# Reading an antibody interface with dihydroneopterin aldolase

The target is 7,8-dihydroneopterin aldolase, a folate-pathway enzyme, from Gammaproteobacteria. The binder is an antibody Fv. Every structure here, and every gain, loss or tie, is a computational estimate rather than a measurement.

Target sequence: MLDIVSVKGLKVSTTIGILDWEKEILQPLVIDLDMYHSCQEAAVTGNIYDALDYAAVSESVRTLLQGSAWGLIETVAEDVAKHIMERFNVRGMTICVKKPTAVAEAEYVSVTITRGVVSA

Starting design: VH: EVKLQESGPSLVKPSQTLSLTCSVTGDSITSRHWSWIRQFPGNRLEYMGFVSSDGNPYYNPSLKSRISITRDTSKNQYYLDLNSVTTEDTAVYYCANFLMEYWGQGTTVTVSS VL: DIELTQSPATLSVTPGNSVSISCRASQSGNGWYLLLLMFWYQQKSHESPRLLIKYGSTLQSGIPSRFSGSGSGTDFTLSINSVETEDLAVYFCQQLSRGRFTFGGGTKLEIK

Structure prediction before any mutation:
């Protein structure tokens, strides 16, 4: 049985897109993270080292995205998921990457991926 | 320091083609996207289009097929051609980089018989 | 396309006082990211426009800190704290959408 620690609506400005005009500008991305983690140990012990540090995760994602120019939101999703799982010992997660500027008539375009162990 | 300078005729007759040159110093035109903007009498600004760092042009749809933006990398210059001009094309024409951090001084073009 | 409405059209101010210039975008819907698409320019008489604010609130290099940009929804504001006589100019807002720029109609700032 795995609990979920979530960060929803994480806003990051970065260079994103394959079109010529996109390569010289910053555009927003909105990131939703669901990280599968056991919360029981931290809840029972009260030990902060047993809890997932979602503030550190969020800052690490921001740093990752702002350190590069990106083409596809699929690549952003894969790289962010890999980064979180490796750096924070998260065994499974779901990420949704939203690009509100991608299609003028749409609220956003998004990709959602699930990686690692997501079931008990 | 990036500098841009427009040049070309100040008077063009209706139905002719308006042709302008932007000379760029302090940067290679292959390192950035480069824009044309015009300002009508009464201050209204209109973005006309850009040429990308790879040489691909992108145009304001309001100018339809009348506009052409090209470049010559050996001269570090890019160009505006506006076909079939009317008196409504009378304006000050500016070159600038894509994000408009650097602007030329502007050149006044009058379309008159 | 997007229309930008600037107000007021003309503004008079005594040096040392502060002013705000408004720009409203006609676009509706998801407006939170629209601030990042907004740019502000200053144009003094007989000069080219000069970039003041990019991405809604980022001050361009070399621009005095008395200039600032903000916004909420489709409403965007350029603020000038402690106006100086050198600030006599026309001010334009601008929005970027899919590689195209749209300019507002301008606001003329006059110094008393």
């Amino acid at each position: 049985m795995l609990d979920i620690v979530s960060v929803k609506g994480l806003k990051v400005s970065t260079t994103i897109g394959i079109l010529d005009w996109e390569k010289e500008i910053l555009q927003p991305l909105v990131i939703d993270l669901d990280m599968y983690h056991s919360c029981q140990e931290a809840a029972v012990t009260g030990n902060i080292y047993d809890a997932l540090d979602y503030a550190a995760v969020s800052e690490s994602v921001r740093t990752l995205l702002q350190g590069s120019a990106w083409g596809l939101i699929e690549t952003v999703a894969e790289d962010v998921a890999k980064h979180i799982m490796e750096r924070f010992n998260v065994r499974g997660m779901t990420i949704c990457v939203k690009k509100p500027t991608a299609v003028a008539e749409a609220e956003y375009v998004s990709v959602t991926i699930t990686r690692g162990v997501v079931s008990a | 320091e990036v500098k841009l300078q427009e040049s070309g005729p100040s008077l063009v007759k209706p139905s002719q083609t308006l042709s302008l040159t932007c000379s760029v110093t302090g940067d290679s035109i292959t390192s950035r996207h480069w824009s044309w903007i015009r300002q009508f009498p009464g201050n209204r600004l209109e973005y006309m289009g850009f040429v990308s760092s790879d040489g691909n042009p992108y145009y304001n749809p309001s100018l339809k097929s009348r506009i052409s933006i090209t470049r010559d990398t050996s001269k570090n210059q890019y160009y505006l051609d506006l076909n079939s001009v009317t008196t409504e094309d009378t304006a000050v024409y500016y070159c600038a980089n894509f994000l408009m951090e650097y602007w030329g001084q502007g050149t006044t073009v009058t379309v008159s018989s | 396309d997007i229309e930008l409405t600037q107000s007021p059209a003309t503004l008079s101010v005594t040096p040392g006082n502060s002013v705000s210039i408004s720009c409203r975008a006609s676009q509706s819907g998801n407006g939170w990211y629209l601030l990042l698409l907004m740019f502000w320019y200053q144009q003094k008489s007989h000069e080219s426009p000069r970039l003041l604010i990019k991405y809604g609130s980022t001050l361009q290099s070399g621009i005095p800190s008395r200039f600032s940009g903000s916004g909420s929804g489709t409403d965007f504001t350029l603020s000038i704290n402690s106006v100086e006589t050198e600030d006599l100019a026309v001010y334009f807002c601008q929005q970027l959408s899919r590689g195209r720029f749209t300019f507002g109609g301008g606001t003329k700032l006059e110094i008393k």

H: and L: mark the antibody's heavy and light chains, each numbered sequentially; unprefixed residues belong to the target.

The heavy chain meets a short target helix. H:His33, H:Ser52, H:Asn56 and H:Tyr58 hydrogen-bond to Asp20, while H:Phe50 and H:Phe98 rest against Trp21. The light chain covers the neighboring strands and loops, with L:Trp32, L:Tyr33 and L:Leu36 gathered around Pro28. Each variant is compared with the reference, the best design so far.

## Variant 1

What happens when H:F98K, L:Y33R and L:L36F are combined?

Prediction: The variant ranks far lower. In the reference, H:Phe98 lies against Trp21, Glu24 and Ile25, L:Tyr33 against Pro28, Pro100 and Thr101, and L:Leu36 against Pro28. The variant has no reliable placement. Trading two aromatic rings for charges may be costly, but no single mutation can be blamed.

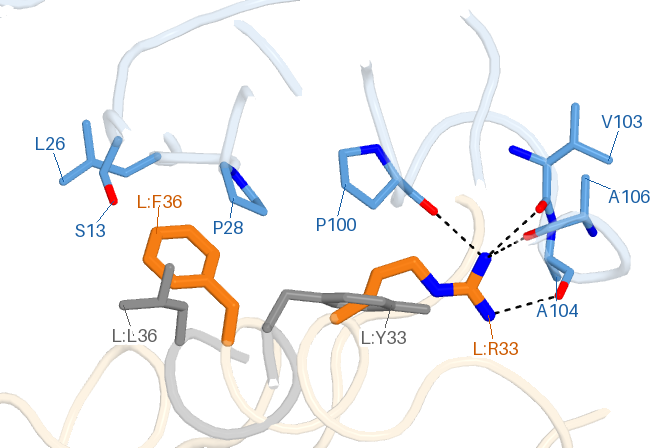
L:Y33R and L:L36F near Leu26, Pro28 and Pro100, with old side chains gray, new ones orange and target residues blue. Each close-up shows one of several predicted models, with close polar atoms joined by dashes; the description keeps to bonds found in a majority of the models.

## Variant 2

How does L:L36P fare in CDR-L1?

Prediction: It is strongly disfavored by the calculation. Leucine touches Pro28, whereas the proline variant cannot be positioned with confidence. Proline reaches less far and restricts the backbone, so it may distort the loop.

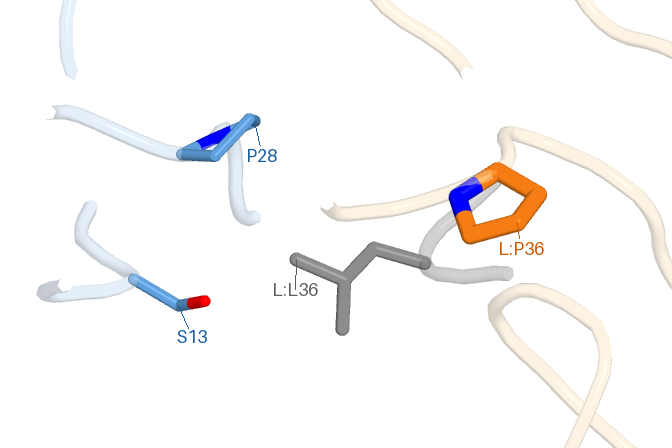
L:L36P beside Ser13 and Pro28.

## Variant 3

What does H:F98R do in CDR-H3?

Prediction: The design is predicted to bind much more weakly, and its pose is uncertain. Although Glu24 offers a nearby negative charge, arginine probably replaces the ring poorly against nonpolar Trp21 and Ile25.

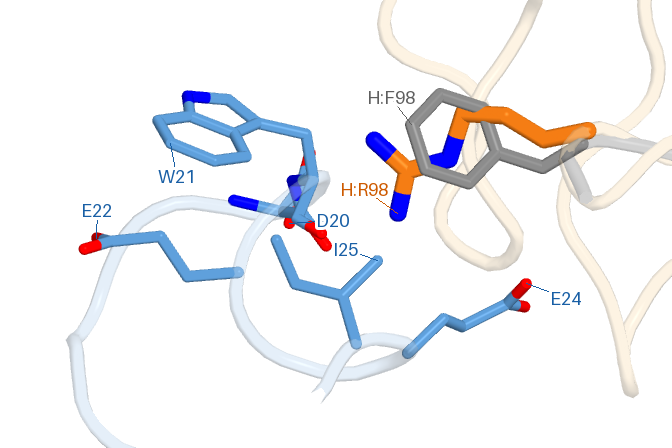
H:F98R overlaid on the reference pose, near Trp21, Glu24 and Ile25.

## Variant 4

What follows from H:F98L, L:N30Q and L:Y55W?

Prediction: This combination ranks far lower, with no dependable pose. It removes the H:Phe98 ring and replaces L:Tyr55, which touches Leu26 and hydrogen-bonds to its backbone. L:Asn30 has no consistent contact, making the other two changes likelier, though unproven, causes.

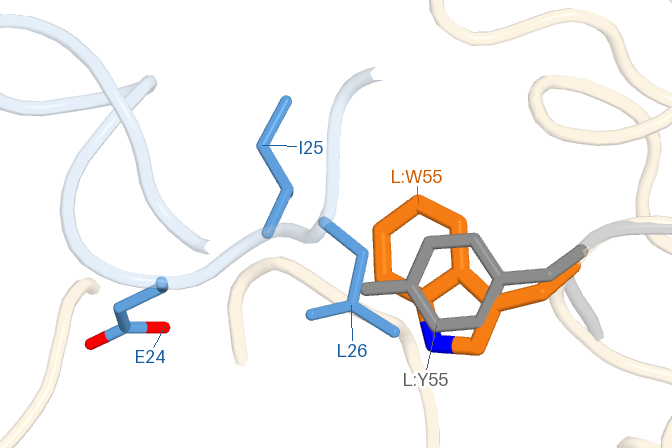
L:Y55W overlaid on the reference pose, beside Glu24, Ile25 and Leu26.

## Variant 5

What is the effect of H:F50L in CDR-H2?

Prediction: The calculation disfavors it. Phenylalanine rests on Trp21, and with leucine the docking becomes uncertain. Hydrophobicity alone seems insufficient here; a broad, flat ring may suit tryptophan better.

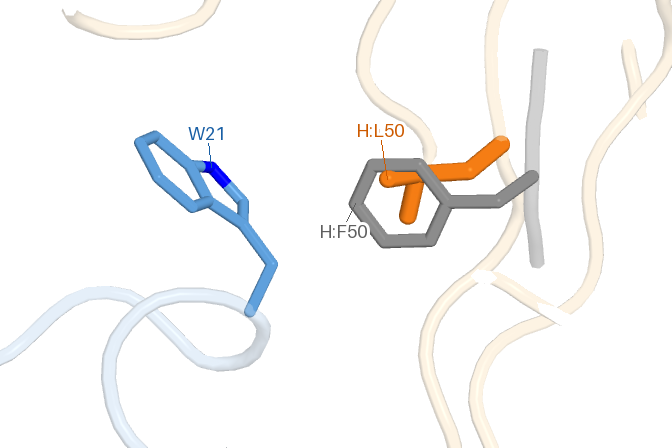
H:F50L next to Trp21.

## Variant 6

How does H:H33K compare in CDR-H1?

Prediction: It ranks far lower and yields no trustworthy pose. Histidine fits against Asp20 and Glu24, hydrogen-bonding to the Asp20 backbone and, through its own backbone, to Glu24. Lysine complements their charge but presumably cannot reproduce that compact fit.

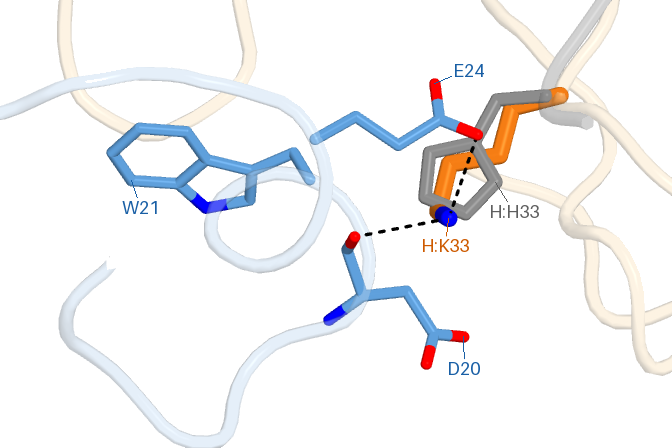
H:H33K among Asp20, Trp21 and Glu24.

## Variant 7

What does L:L36F do by itself?

Prediction: It is predicted to bind more tightly. Where leucine reaches only Pro28, phenylalanine also meets Ser13, Leu26 and Gln27, apparently covering more of the target's surface. L:Leu96 gains contact with Trp21 too. Variant 1 therefore probably suffered from its other mutations. L:L36F enters the reference.

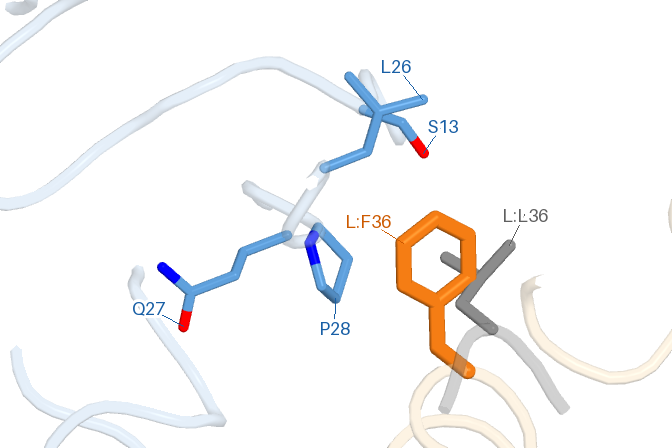
L:L36F with Ser13, Leu26, Gln27 and Pro28.

## Variant 8

What comes of H:F50H?

Prediction: The variant ranks lower. Histidine only grazes Trp21, H:Tyr58 loses its hold on Asp20, and the backbone hydrogen bond from H:His33 to Glu24 disappears. Together with the leucine result, this suggests that the position needs a ring both large and nonpolar.

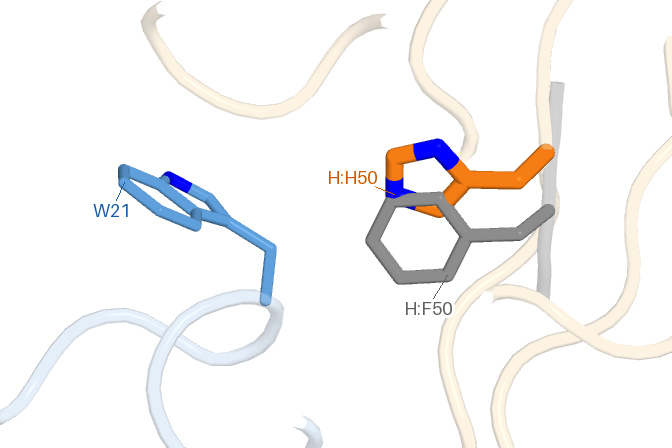
H:F50H beside Trp21.

## Variant 9

How do L:Y33E, L:L37T and L:Y55W fare together?

Prediction: They are strongly disfavored, and the model finds no convincing placement. In the reference, L:Tyr33 covers Pro100, L:Leu37 brushes Thr101 and L:Tyr55 bonds to the Leu26 backbone. Glutamate seems ill suited to a proline surface, and tryptophan lacks tyrosine's hydroxyl, but the effects cannot be separated.

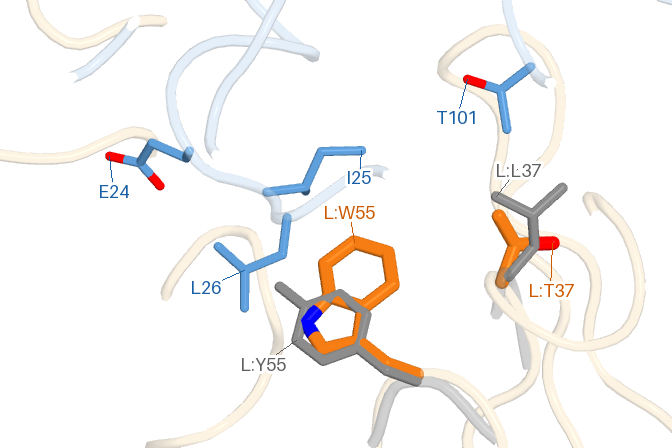
L:Y55W and L:L37T overlaid on the reference pose, near Ile25, Leu26 and Thr101.

## Variant 10

What results from pairing H:S53K with L:L96S?

Prediction: The pair is favored by the calculation. H:Ser53 has no lasting contact, but lysine lies along Glu24 and forms a salt bridge with it. In CDR-L3, serine gives up leucine's packing with Trp21 and scarcely reaches Ile25. Ile25 also loses H:Phe98 but gains L:Tyr55. The salt bridge plausibly outweighs the lost packing, though neither mutation is tested alone. Both are carried forward.

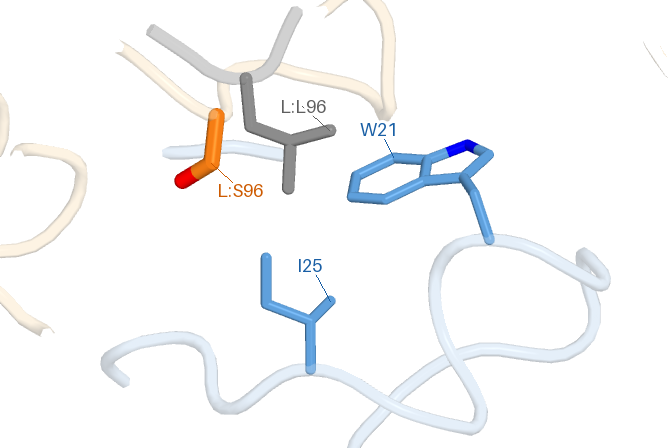
L:L96S near Trp21 and Ile25.

## Variant 11

What happens with H:S52T, L:N30Y and L:Y55L?

Prediction: Binding is predicted to be much weaker, with the pose unresolved. In the reference, H:Ser52 hydrogen-bonds to Asp20, L:Asn30 skims Glu107, and L:Tyr55 lies against Ile25 and Leu26. Threonine might crowd Asp20, and leucine has no hydroxyl to offer the Leu26 backbone. Every variant replacing L:Tyr55 ranks far lower, but each carries other mutations.

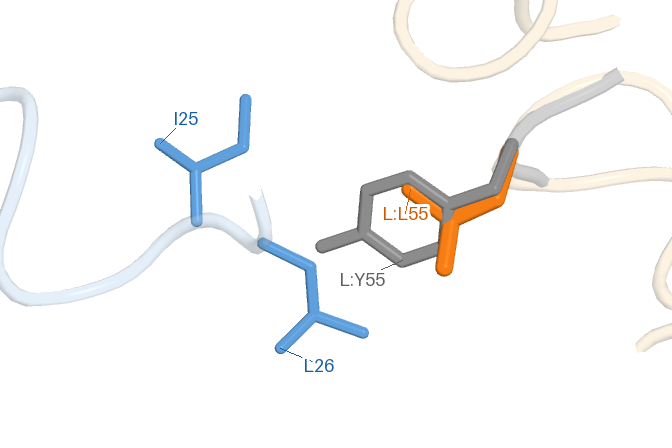
L:Y55L overlaid on the reference pose, beside Ile25 and Leu26.

## Variant 12

What does L:G99R do in CDR-L3?

Prediction: It ranks far lower. Arginine lies against Trp21, which glycine hardly reaches, while H:Lys53 loses its packing with Glu24. These contacts do not explain so large a drop; the loop may depend on glycine's flexibility.

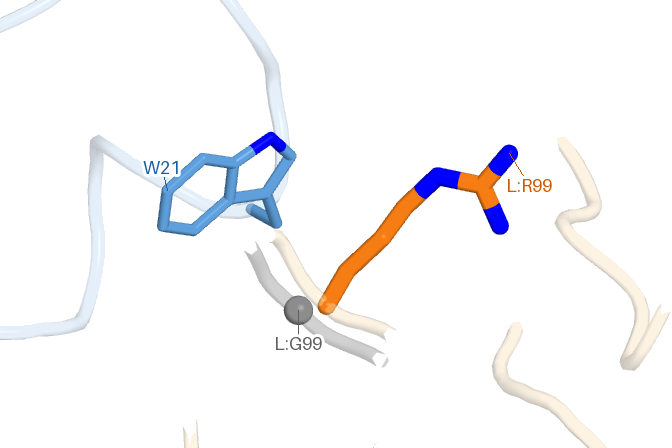
L:G99R next to Trp21.

## Variant 13

How does the set H:H33D, L:Y33W and L:R98G compare?

Prediction: It is disfavored by the calculation. Aspartate loses histidine's contacts with Asp20 and puts a negative charge close to Glu24. Tryptophan preserves tyrosine's contacts with Pro100 and Thr101. Glycine gives up arginine's hydrogen bonds to the Thr101 and Ala102 backbone and most of its contact with Trp21. The H:Lys53 salt bridge also breaks, and L:Phe36 leaves Ser13. Charge repulsion and lost hydrogen bonds could both contribute.

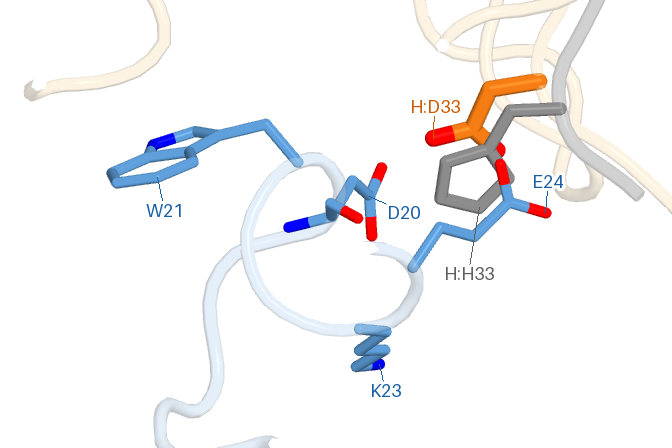
H:H33D among Asp20, Trp21, Lys23 and Glu24.

## Variant 14

What follows from H:E101Q, L:L37F and L:S96V?

Prediction: The variant ranks higher. L:Leu37 only brushes Thr101, whereas phenylalanine nestles against Ile25, Gln27, Pro28 and Thr101. Valine restores firm contact with Ile25, and neither residue at H:101 touches the target consistently. Fuller nonpolar packing is the likely reason, although no mutation is isolated. All three are kept.

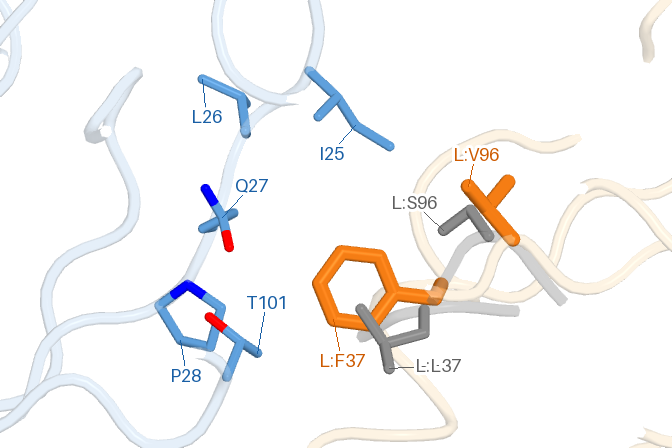
L:L37F and L:S96V with Ile25, Gln27, Pro28 and Thr101.

## What the predictions favor

Variant 14 is the best design overall. It ranks far above the start, has a confidently modelled interface, and carries H:S53K, H:E101Q, L:L36F, L:L37F and L:L96V.

Final design: VH: EVKLQESGPSLVKPSQTLSLTCSVTGDSITSRHWSWIRQFPGNRLEYMGFVSKDGNPYYNPSLKSRISITRDTSKNQYYLDLNSVTTEDTAVYYCANFLMQYWGQGTTVTVSS VL: DIELTQSPATLSVTPGNSVSISCRASQSGNGWYLLFFMFWYQQKSHESPRLLIKYGSTLQSGIPSRFSGSGSGTDFTLSINSVETEDLAVYFCQQVSRGRFTFGGGTKLEIK

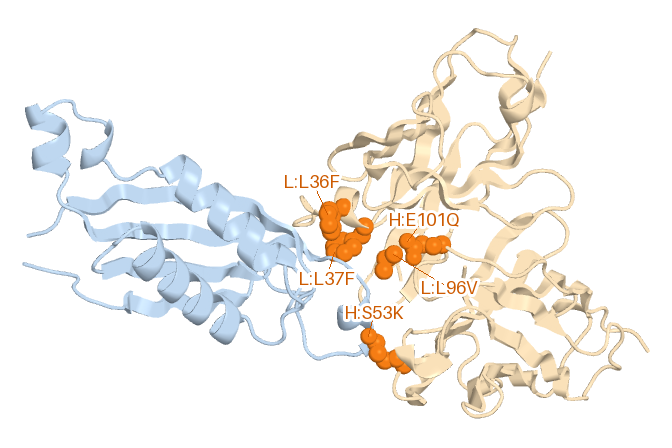
The final complex, with the target pale blue, the binder pale orange and side chains that differ from the start as orange spheres.

At the acidic helix, the predictions favor keeping H:His33 and the hydrogen-bonding H:Ser52, H:Asn56 and H:Tyr58 around Asp20, with lysine at H:53 to meet Glu24. Beside Trp21, they favor phenylalanine at H:50 and H:98 and glycine at L:99.

From Ile25 to Pro28, the favored surface is largely aromatic and nonpolar: L:Trp32, L:Tyr33, L:Phe36, L:Phe37 and L:Val96. L:Tyr55 and L:Arg98 add hydrogen bonds to the target's backbone. Support is clearest for L:Phe36 and H:Phe50, which are tested through single mutations.

The calculations argue against charged replacements at H:33 or H:98, smaller or more polar residues at H:50, proline at L:36 and arginine at L:99. For this target, they favor extending into unused surface while preserving the rings and hydrogen bonds already in place.